# Designing a minibinder against a Chitinophaga DUF3298 protein

A loop phenylalanine, with other aromatic rings and acidic side chains nearby, marks this site on a DUF3298 domain-containing protein from Chitinophaga. All structures and binding effects described here come from computation, not from experiment.

The target sequence: MRTYACLLASLLCFAACQQPAKQPSASQDTTATATPLTQRTAFYTQLKGMLAGQPVTMQLIRYGNAQYEGWYYYDKTGDPIPLYYQQDSSGQITLVENSDPDENQFFTGKLTDDGHFKGIWKGSRQFEFDFQEDKKDAVLFDVFSFSDSANLFYNDPRSPMALASAGIVWPVGGADEAALAVVRQFIGQGLNNPDSIVKAPVDSFLLQYKQNRDEVDTNELKSGMGASWNWNAETRTRIVWNQYPLLVLESASYEFTGGAHGNYGSIFSVIDLSRKKVLKPADVFKPGYEKAIGQALEASFRKKYKVPAGEALSDGFLFEKNIRPNDNFFITSKGVTFCYTPYEIAAYVFGQINLFVPFNDVKDFVNEAYLQ

The starting binder, 72 residues long: MKKMEKELEKFVKEFMKDPDMPTERQRKILELILEELEELKEGGEEELVEIVVEQLMKFLKNMRKKKKKKKK

That phenylalanine is the target's F317. The binder's second helix lies across it and reaches the target's Y343, V349 and F350, while its third helix runs past the target's D315 and F319. Below, three-digit positions belong to the target, and the rest belong to the binder unless stated otherwise. Each variant is made from the current lead, the best design so far.

1. L48, in the third helix, rests against Y343. Does the L48->H variant weaken or strengthen the association of the binder with the target? It is predicted to strengthen it, and becomes the current lead. H48 still meets Y343, and Q55 gains a hydrogen bond to the backbone of F317, while E36 loses its packing against Y343 and L56 leaves F317. A small polar ring may suit the tyrosine better than leucine does, or the benefit may come from a subtle reseating of the helix.

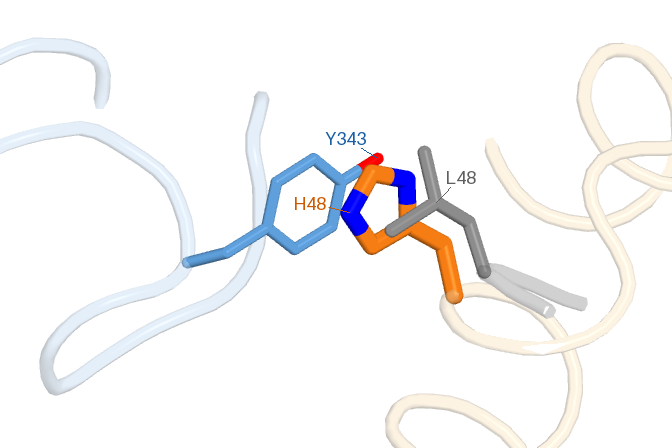
L48->H beside the target's Y343, with the old side chain in gray, the new one in orange and the target in blue. These views use one predicted model apiece and draw its polar contacts as dashes; the text counts only contacts that most of the models share.

2. I33 touches F317, Q55 lies against F317 and F319 while bonding to the F317 backbone, and N62 hydrogen-bonds to D315. Would I33->M + Q55->H + N62->S be a step backward for this binder? No, it is a large predicted step forward, and all three substitutions are kept. M33 reaches F350, H55 sits against S314 and F319 and bonds to the backbone of G316, and S62 preserves the bond to D315. I29 also gains G316 and L32 gains F350, as L30 and F59 leave F317. Spreading contact beyond F317 may be what helps, though no single substitution can take the credit.

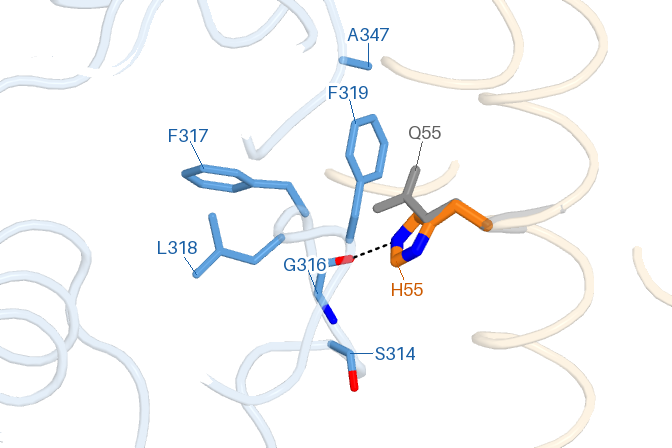
Q55->H among the target's S314, G316, F317, L318, F319 and A347.

3. E9, in the first helix, has no lasting target contact; I29 nestles against G316, F317 and F350; and I51 touches F319. In terms of binding, is E9->A + I29->E + I51->L an improvement or a regression over the current lead? A severe regression in the prediction, so it is dropped. No reliable bound arrangement emerges. Placing a charge among aromatic rings could be costly in this setting, but the three effects cannot be separated.

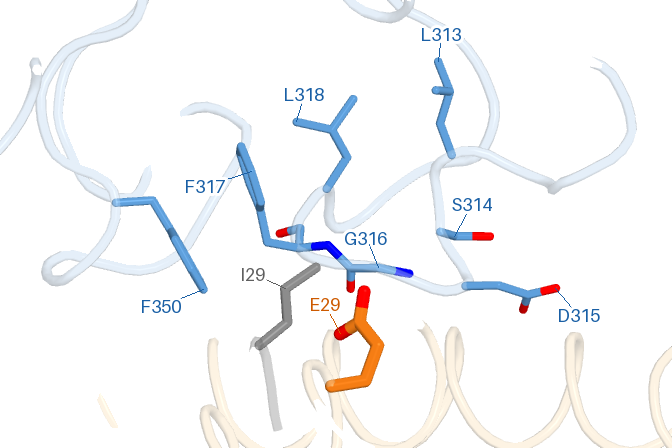
I29->E near the target's G316, F317 and F350, with the variant laid onto the earlier design's pose.

4. D20, in a loop, and K28, in the second helix, have no steady partners on the target, whereas I29 lies against F317 and F350. Does D20->G + K28->E + I29->E leave binding unchanged? No, predicted binding goes down sharply, and the current lead stands. The binder again cannot be placed with confidence. Adjacent glutamates might repel each other, and glycine might loosen the loop, so the loss cannot be pinned on position 29 alone.

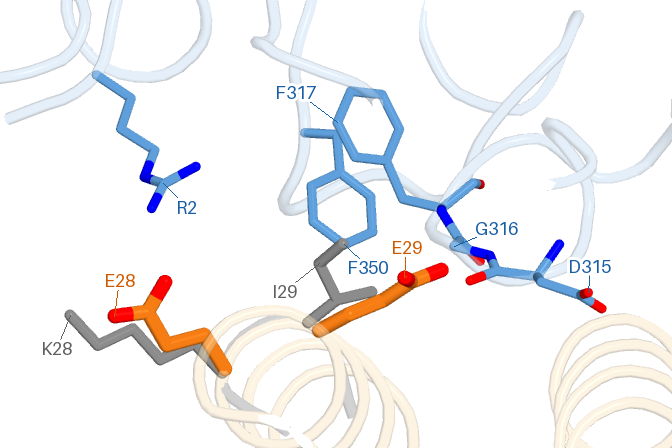
K28->E + I29->E near the target's R2, D315, F317 and F350, with the variant laid onto the earlier design's pose.

5. E54 sits in the third helix without a persistent target contact. Does E54->N weaken or strengthen binding to the target? Neither; computed binding is about steady, and the substitution is not adopted. N54 finds no partner either, which probably explains why removing this charge matters so little.

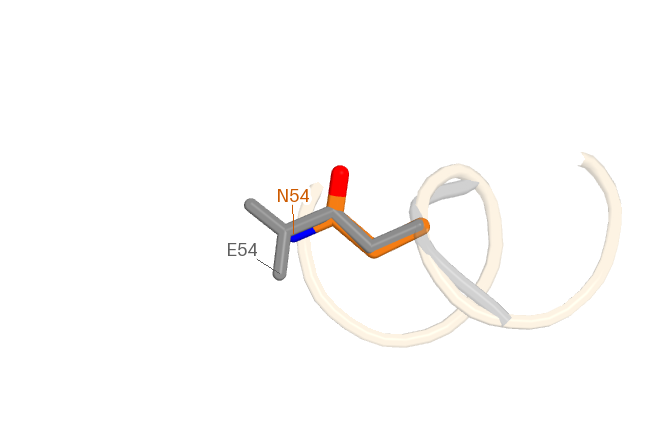
E54->N, with no target residue close enough to be drawn.

6. R25 forms a salt bridge with E311, K58 with E320 and K66 with D315, and K58 also bonds to the F319 backbone. Does the R25->Q + K58->E + K66->R variant weaken or strengthen the association? It weakens it greatly in the model and is set aside. There is no dependable complex to inspect, but charge offers a likely reason: glutamine cannot form a salt bridge, and glutamate at 58 would face another acid.

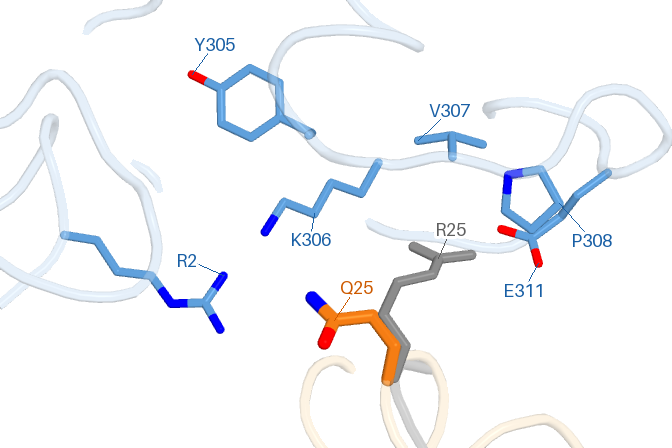
R25->Q near the target's K306, V307, P308 and E311, with the variant laid onto the earlier design's pose.

7. I29 contacts G316, F317 and F350; the loop residue E45 touches A260 and bonds to its backbone; and H55 engages S314, G316 and F319. Would I29->Y + E45->V + H55->E be a step backward? Yes, predicted binding worsens greatly, and nothing is kept. The binder's placement becomes uncertain. Tyrosine may crowd the phenylalanines, valine has no side-chain group for hydrogen bonding, and glutamate brings negative charge toward an acidic loop; any of these could contribute.

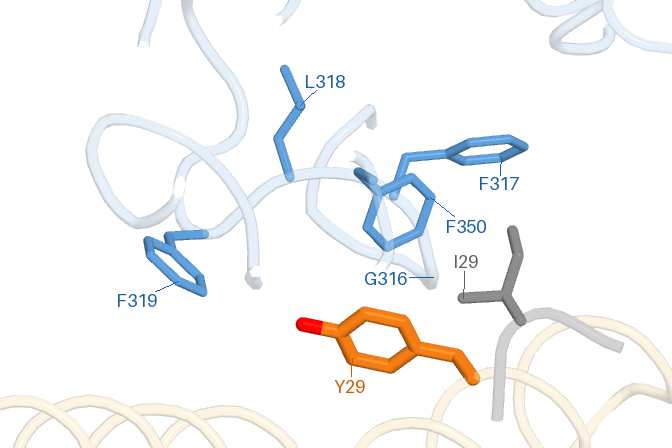
I29->Y beside the target's G316, F317, L318, F319 and F350.

8. R25 pairs with E311, H48 leans on Y343, and F59 covers D315 and G316. Is R25->K + H48->L + F59->K an improvement or a regression over the current lead? A large computed regression, so the current lead remains. No trustworthy pose is found. Leucine at 48 undoes an earlier gain, while the lysines may reproduce neither the reach of arginine nor the nonpolar surface of phenylalanine.

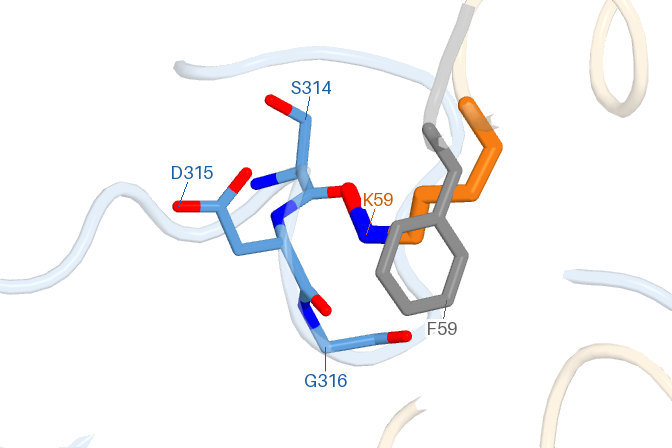
F59->K beside the target's S314, D315 and G316.

9. F15, in the first helix, makes no steady target contact; I29 meets G316, F317 and F350; and F59 lies over D315 and G316. Does F15->V + I29->E + F59->M leave binding unchanged? No, predicted binding goes up, and this variant becomes the current lead. E29 stays against F317 and F350 and adds a hydrogen bond to the F317 backbone. M59 keeps the partners of F59, H55 gains a bond to the L318 backbone, and M63 eases away from D315. Glutamate apparently can lay its carbon stem against the rings while its tip accepts a backbone hydrogen bond. Since it also appears in two much poorer variants, its value seems to depend on the accompanying substitutions.

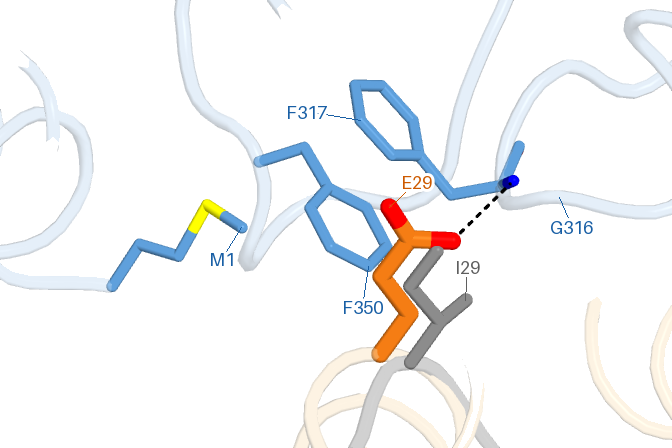
I29->E beside the target's M1, G316, F317 and F350.

10. Near the end of the second helix, E39 grazes A260 and G43 grazes G259 and A260; in the third, I51 rests on F319. Does E39->D + G43->A + I51->L weaken or strengthen binding? Neither; the prediction is roughly level, and the current lead is retained. A43 fits more closely against G259 and A260, D39 remains marginal, and L51 still meets F319. These conservative changes seem tolerated together, and the added contact brings no evident net gain.

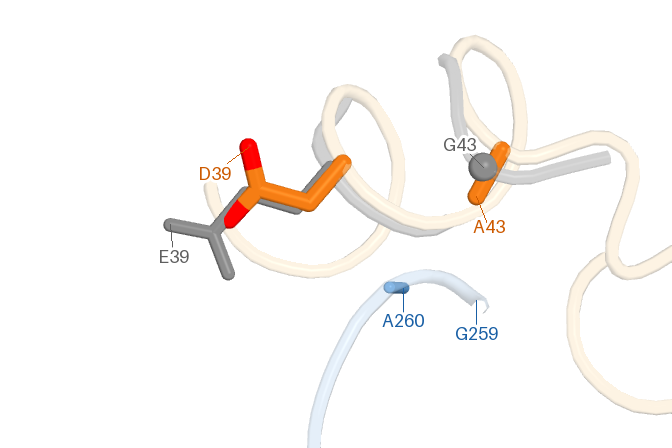
E39->D + G43->A beside the target's G259 and A260.

11. Q26 hydrogen-bonds to E311 and the D315 backbone, L32 lies against V349 and F350, and M63 only brushes D315. Does the Q26->Y + L32->F + M63->E variant weaken or strengthen the association? It is predicted to weaken it greatly and is discarded. Y26 still bonds to E311 and touches D315 and G316, but the backbone bond is gone. F32 keeps the same partners, E63 has none, and R25 gains contacts with P308 and the K306 backbone. The lost bond, or a new acid near D315, may outweigh those additions.

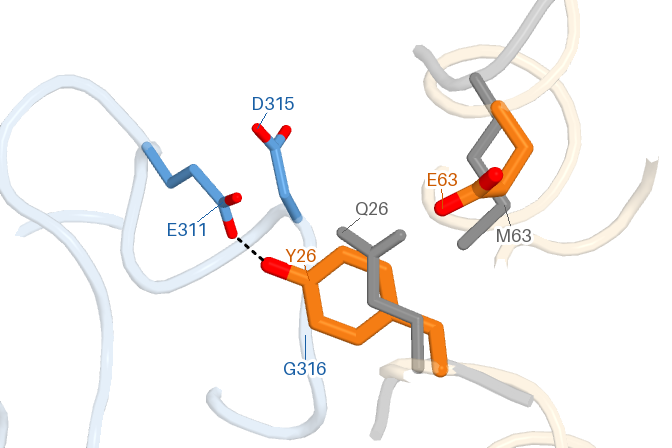
Q26->Y + M63->E beside the target's E311, D315 and G316.

12. E29 touches F317 and F350 and bonds to the F317 backbone, H55 bonds to the backbones of G316 and L318, and S62 bonds to D315. Would E29->W + H55->V + S62->Y be a step backward? Yes, modelled binding worsens drastically, and the variant is dropped. It yields no convincing bound structure. Valine cannot make histidine's hydrogen bonds, tryptophan cannot accept one as glutamate does, and the large new rings may not fit.

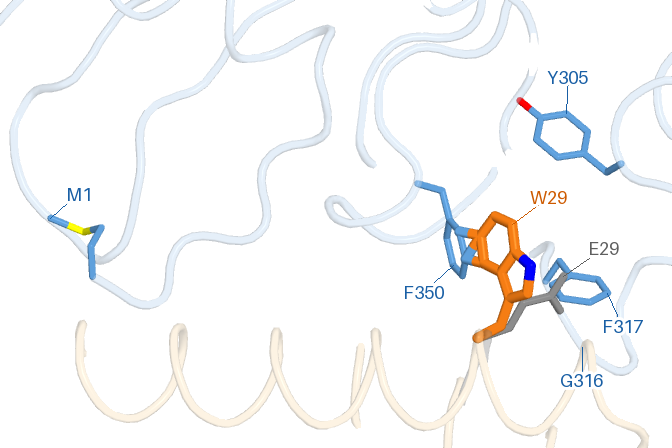
E29->W beside the target's M1, Y305, G316, F317 and F350.

13. E29 holds the F317 backbone while lying against F317 and F350. Is E29->L alone an improvement or a regression over the current lead? A large predicted regression, so glutamate stays. L29 touches G316, F317, F350 and the target's Y4, but cannot make the backbone bond. Q26 also loses its bonds to E311 and D315, and L32 leaves F350. In this design, the polar anchor at 29 appears to position its neighbors in a way that extra nonpolar contact does not.

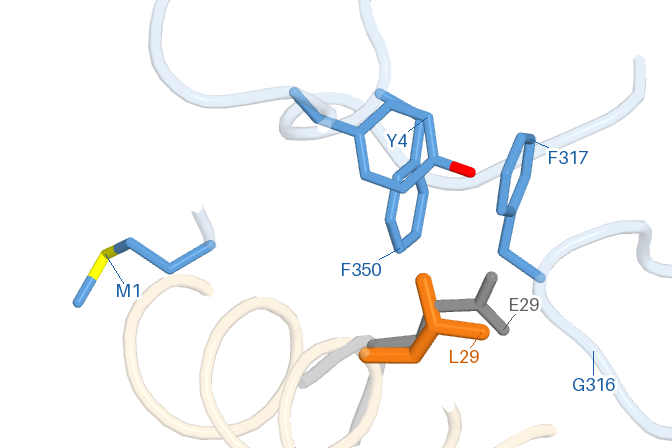
E29->L beside the target's M1, Y4, G316, F317 and F350.

14. R25 makes its salt bridge with E311, L40 skims A260, H261 and Y343, and H48 rests against Y343. Does R25->H + L40->E + H48->F leave binding unchanged? No, computed binding falls steeply, and none of these is carried forward. The bound position is too uncertain to interpret. Histidine, shorter and mostly neutral, is probably a poor replacement for arginine, although the new charge at 40 or the loss of polarity at 48 could also matter.

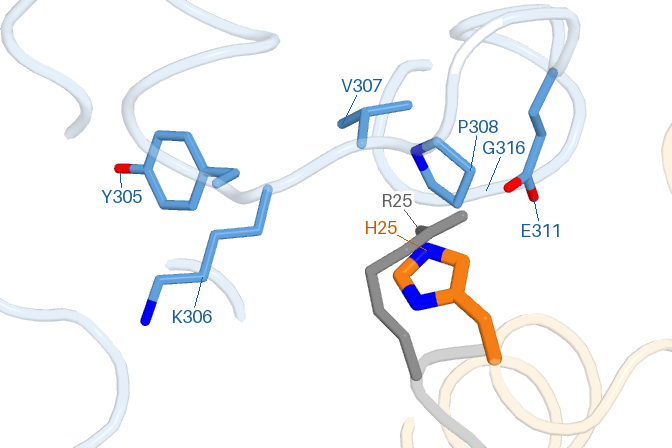
R25->H beside the target's Y305, K306, V307, P308 and E311.

15. H55 sits against S314 and F319 and bonds to the backbones of G316 and L318. Does H55->M weaken or strengthen binding to the target? It weakens predicted binding greatly, so histidine stays. M55 touches F317, L318 and F319 without those bonds. K58 and S62 gain packing against S314 and D315 respectively, but Q26 and E29 lose their hydrogen bonds to the target. This suggests that H55 helps align the target loop with both contacting helices.

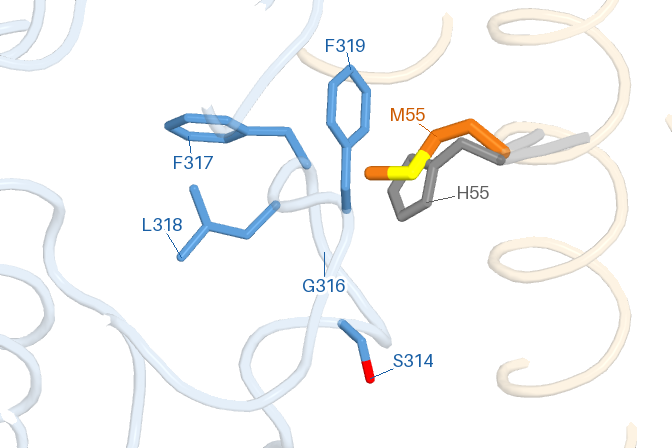
H55->M beside the target's S314, G316, F317, L318 and F319.

16. E45 touches A260 and bonds to its backbone, I51 meets F319, and M59 covers D315 and G316. Does the E45->K + I51->V + M59->Q variant weaken or strengthen the association? It weakens it greatly in the prediction and is not kept. V51 touches G316 as well as F319, but K45 and Q59 have no steady partners, and E29 loses its bond to F317. Releasing the target at separate points probably costs more than valine recovers.

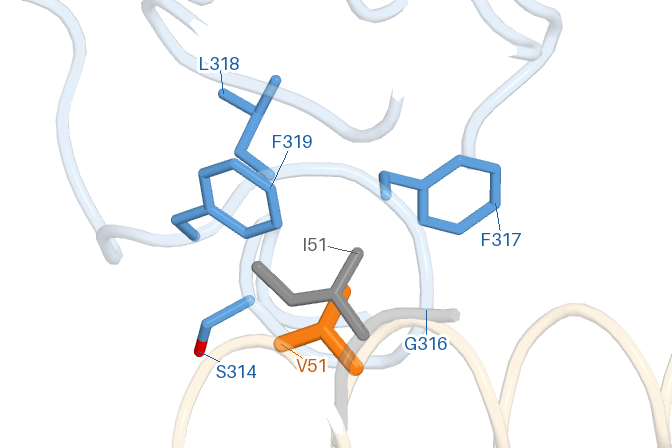
I51->V near the target's G316, F317 and F319, with the old binder laid onto the new pose.

The best design overall is variant 9, which has a confidently modelled interface and is predicted to bind far better than the start. It carries F15->V + I29->E + I33->M + L48->H + Q55->H + F59->M + N62->S.

Its sequence: MKKMEKELEKFVKEVMKDPDMPTERQRKELELMLEELEELKEGGEEEHVEIVVEHLMKMLKSMRKKKKKKKK

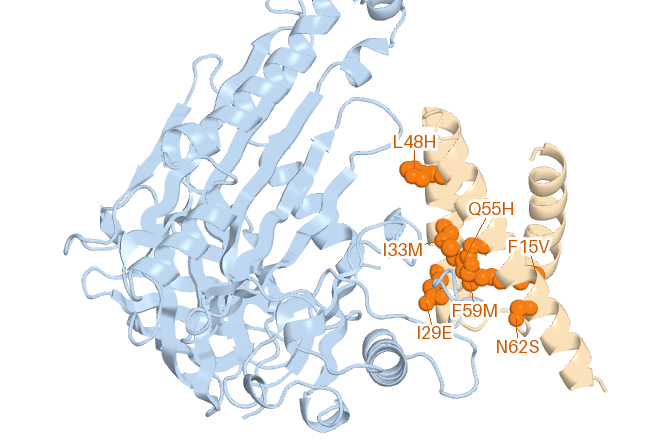
The whole final complex, with the target in pale blue, the binder in pale orange and the side chains that differ from the start as orange spheres.

The predictions favor a binder that hydrogen-bonds to the target backbone from D315 to L318 while covering the nearby aromatic rings. Single substitutions give the clearest evidence: glutamate is preferred to leucine at 29, histidine to methionine at 55, and, beside Y343, histidine to leucine at 48. Q26 belongs to the same network as E29 and H55, and the success of E29 seems to depend on the surrounding sequence.

The other roles rest on modelled contacts and combined substitutions. Nonpolar side chains at 32, 33, 51 and 59 cover V349, F350, F317, F319 and G316. E36 bonds to Y343 and the backbones of Y348 and V349, and E45 holds the A260 backbone. R25, K58 and K66 supply positive charge along the acidic loop, where S62 bonds to D315. Position 54 tolerates asparagine, and 39, 43 and 51 together accept conservative changes. The predictions argue against stripping away those positive charges, against combinations that put bulky rings at 26 or 29, and most clearly against trading the backbone hydrogen bonds at 29 or 55 for more nonpolar contact.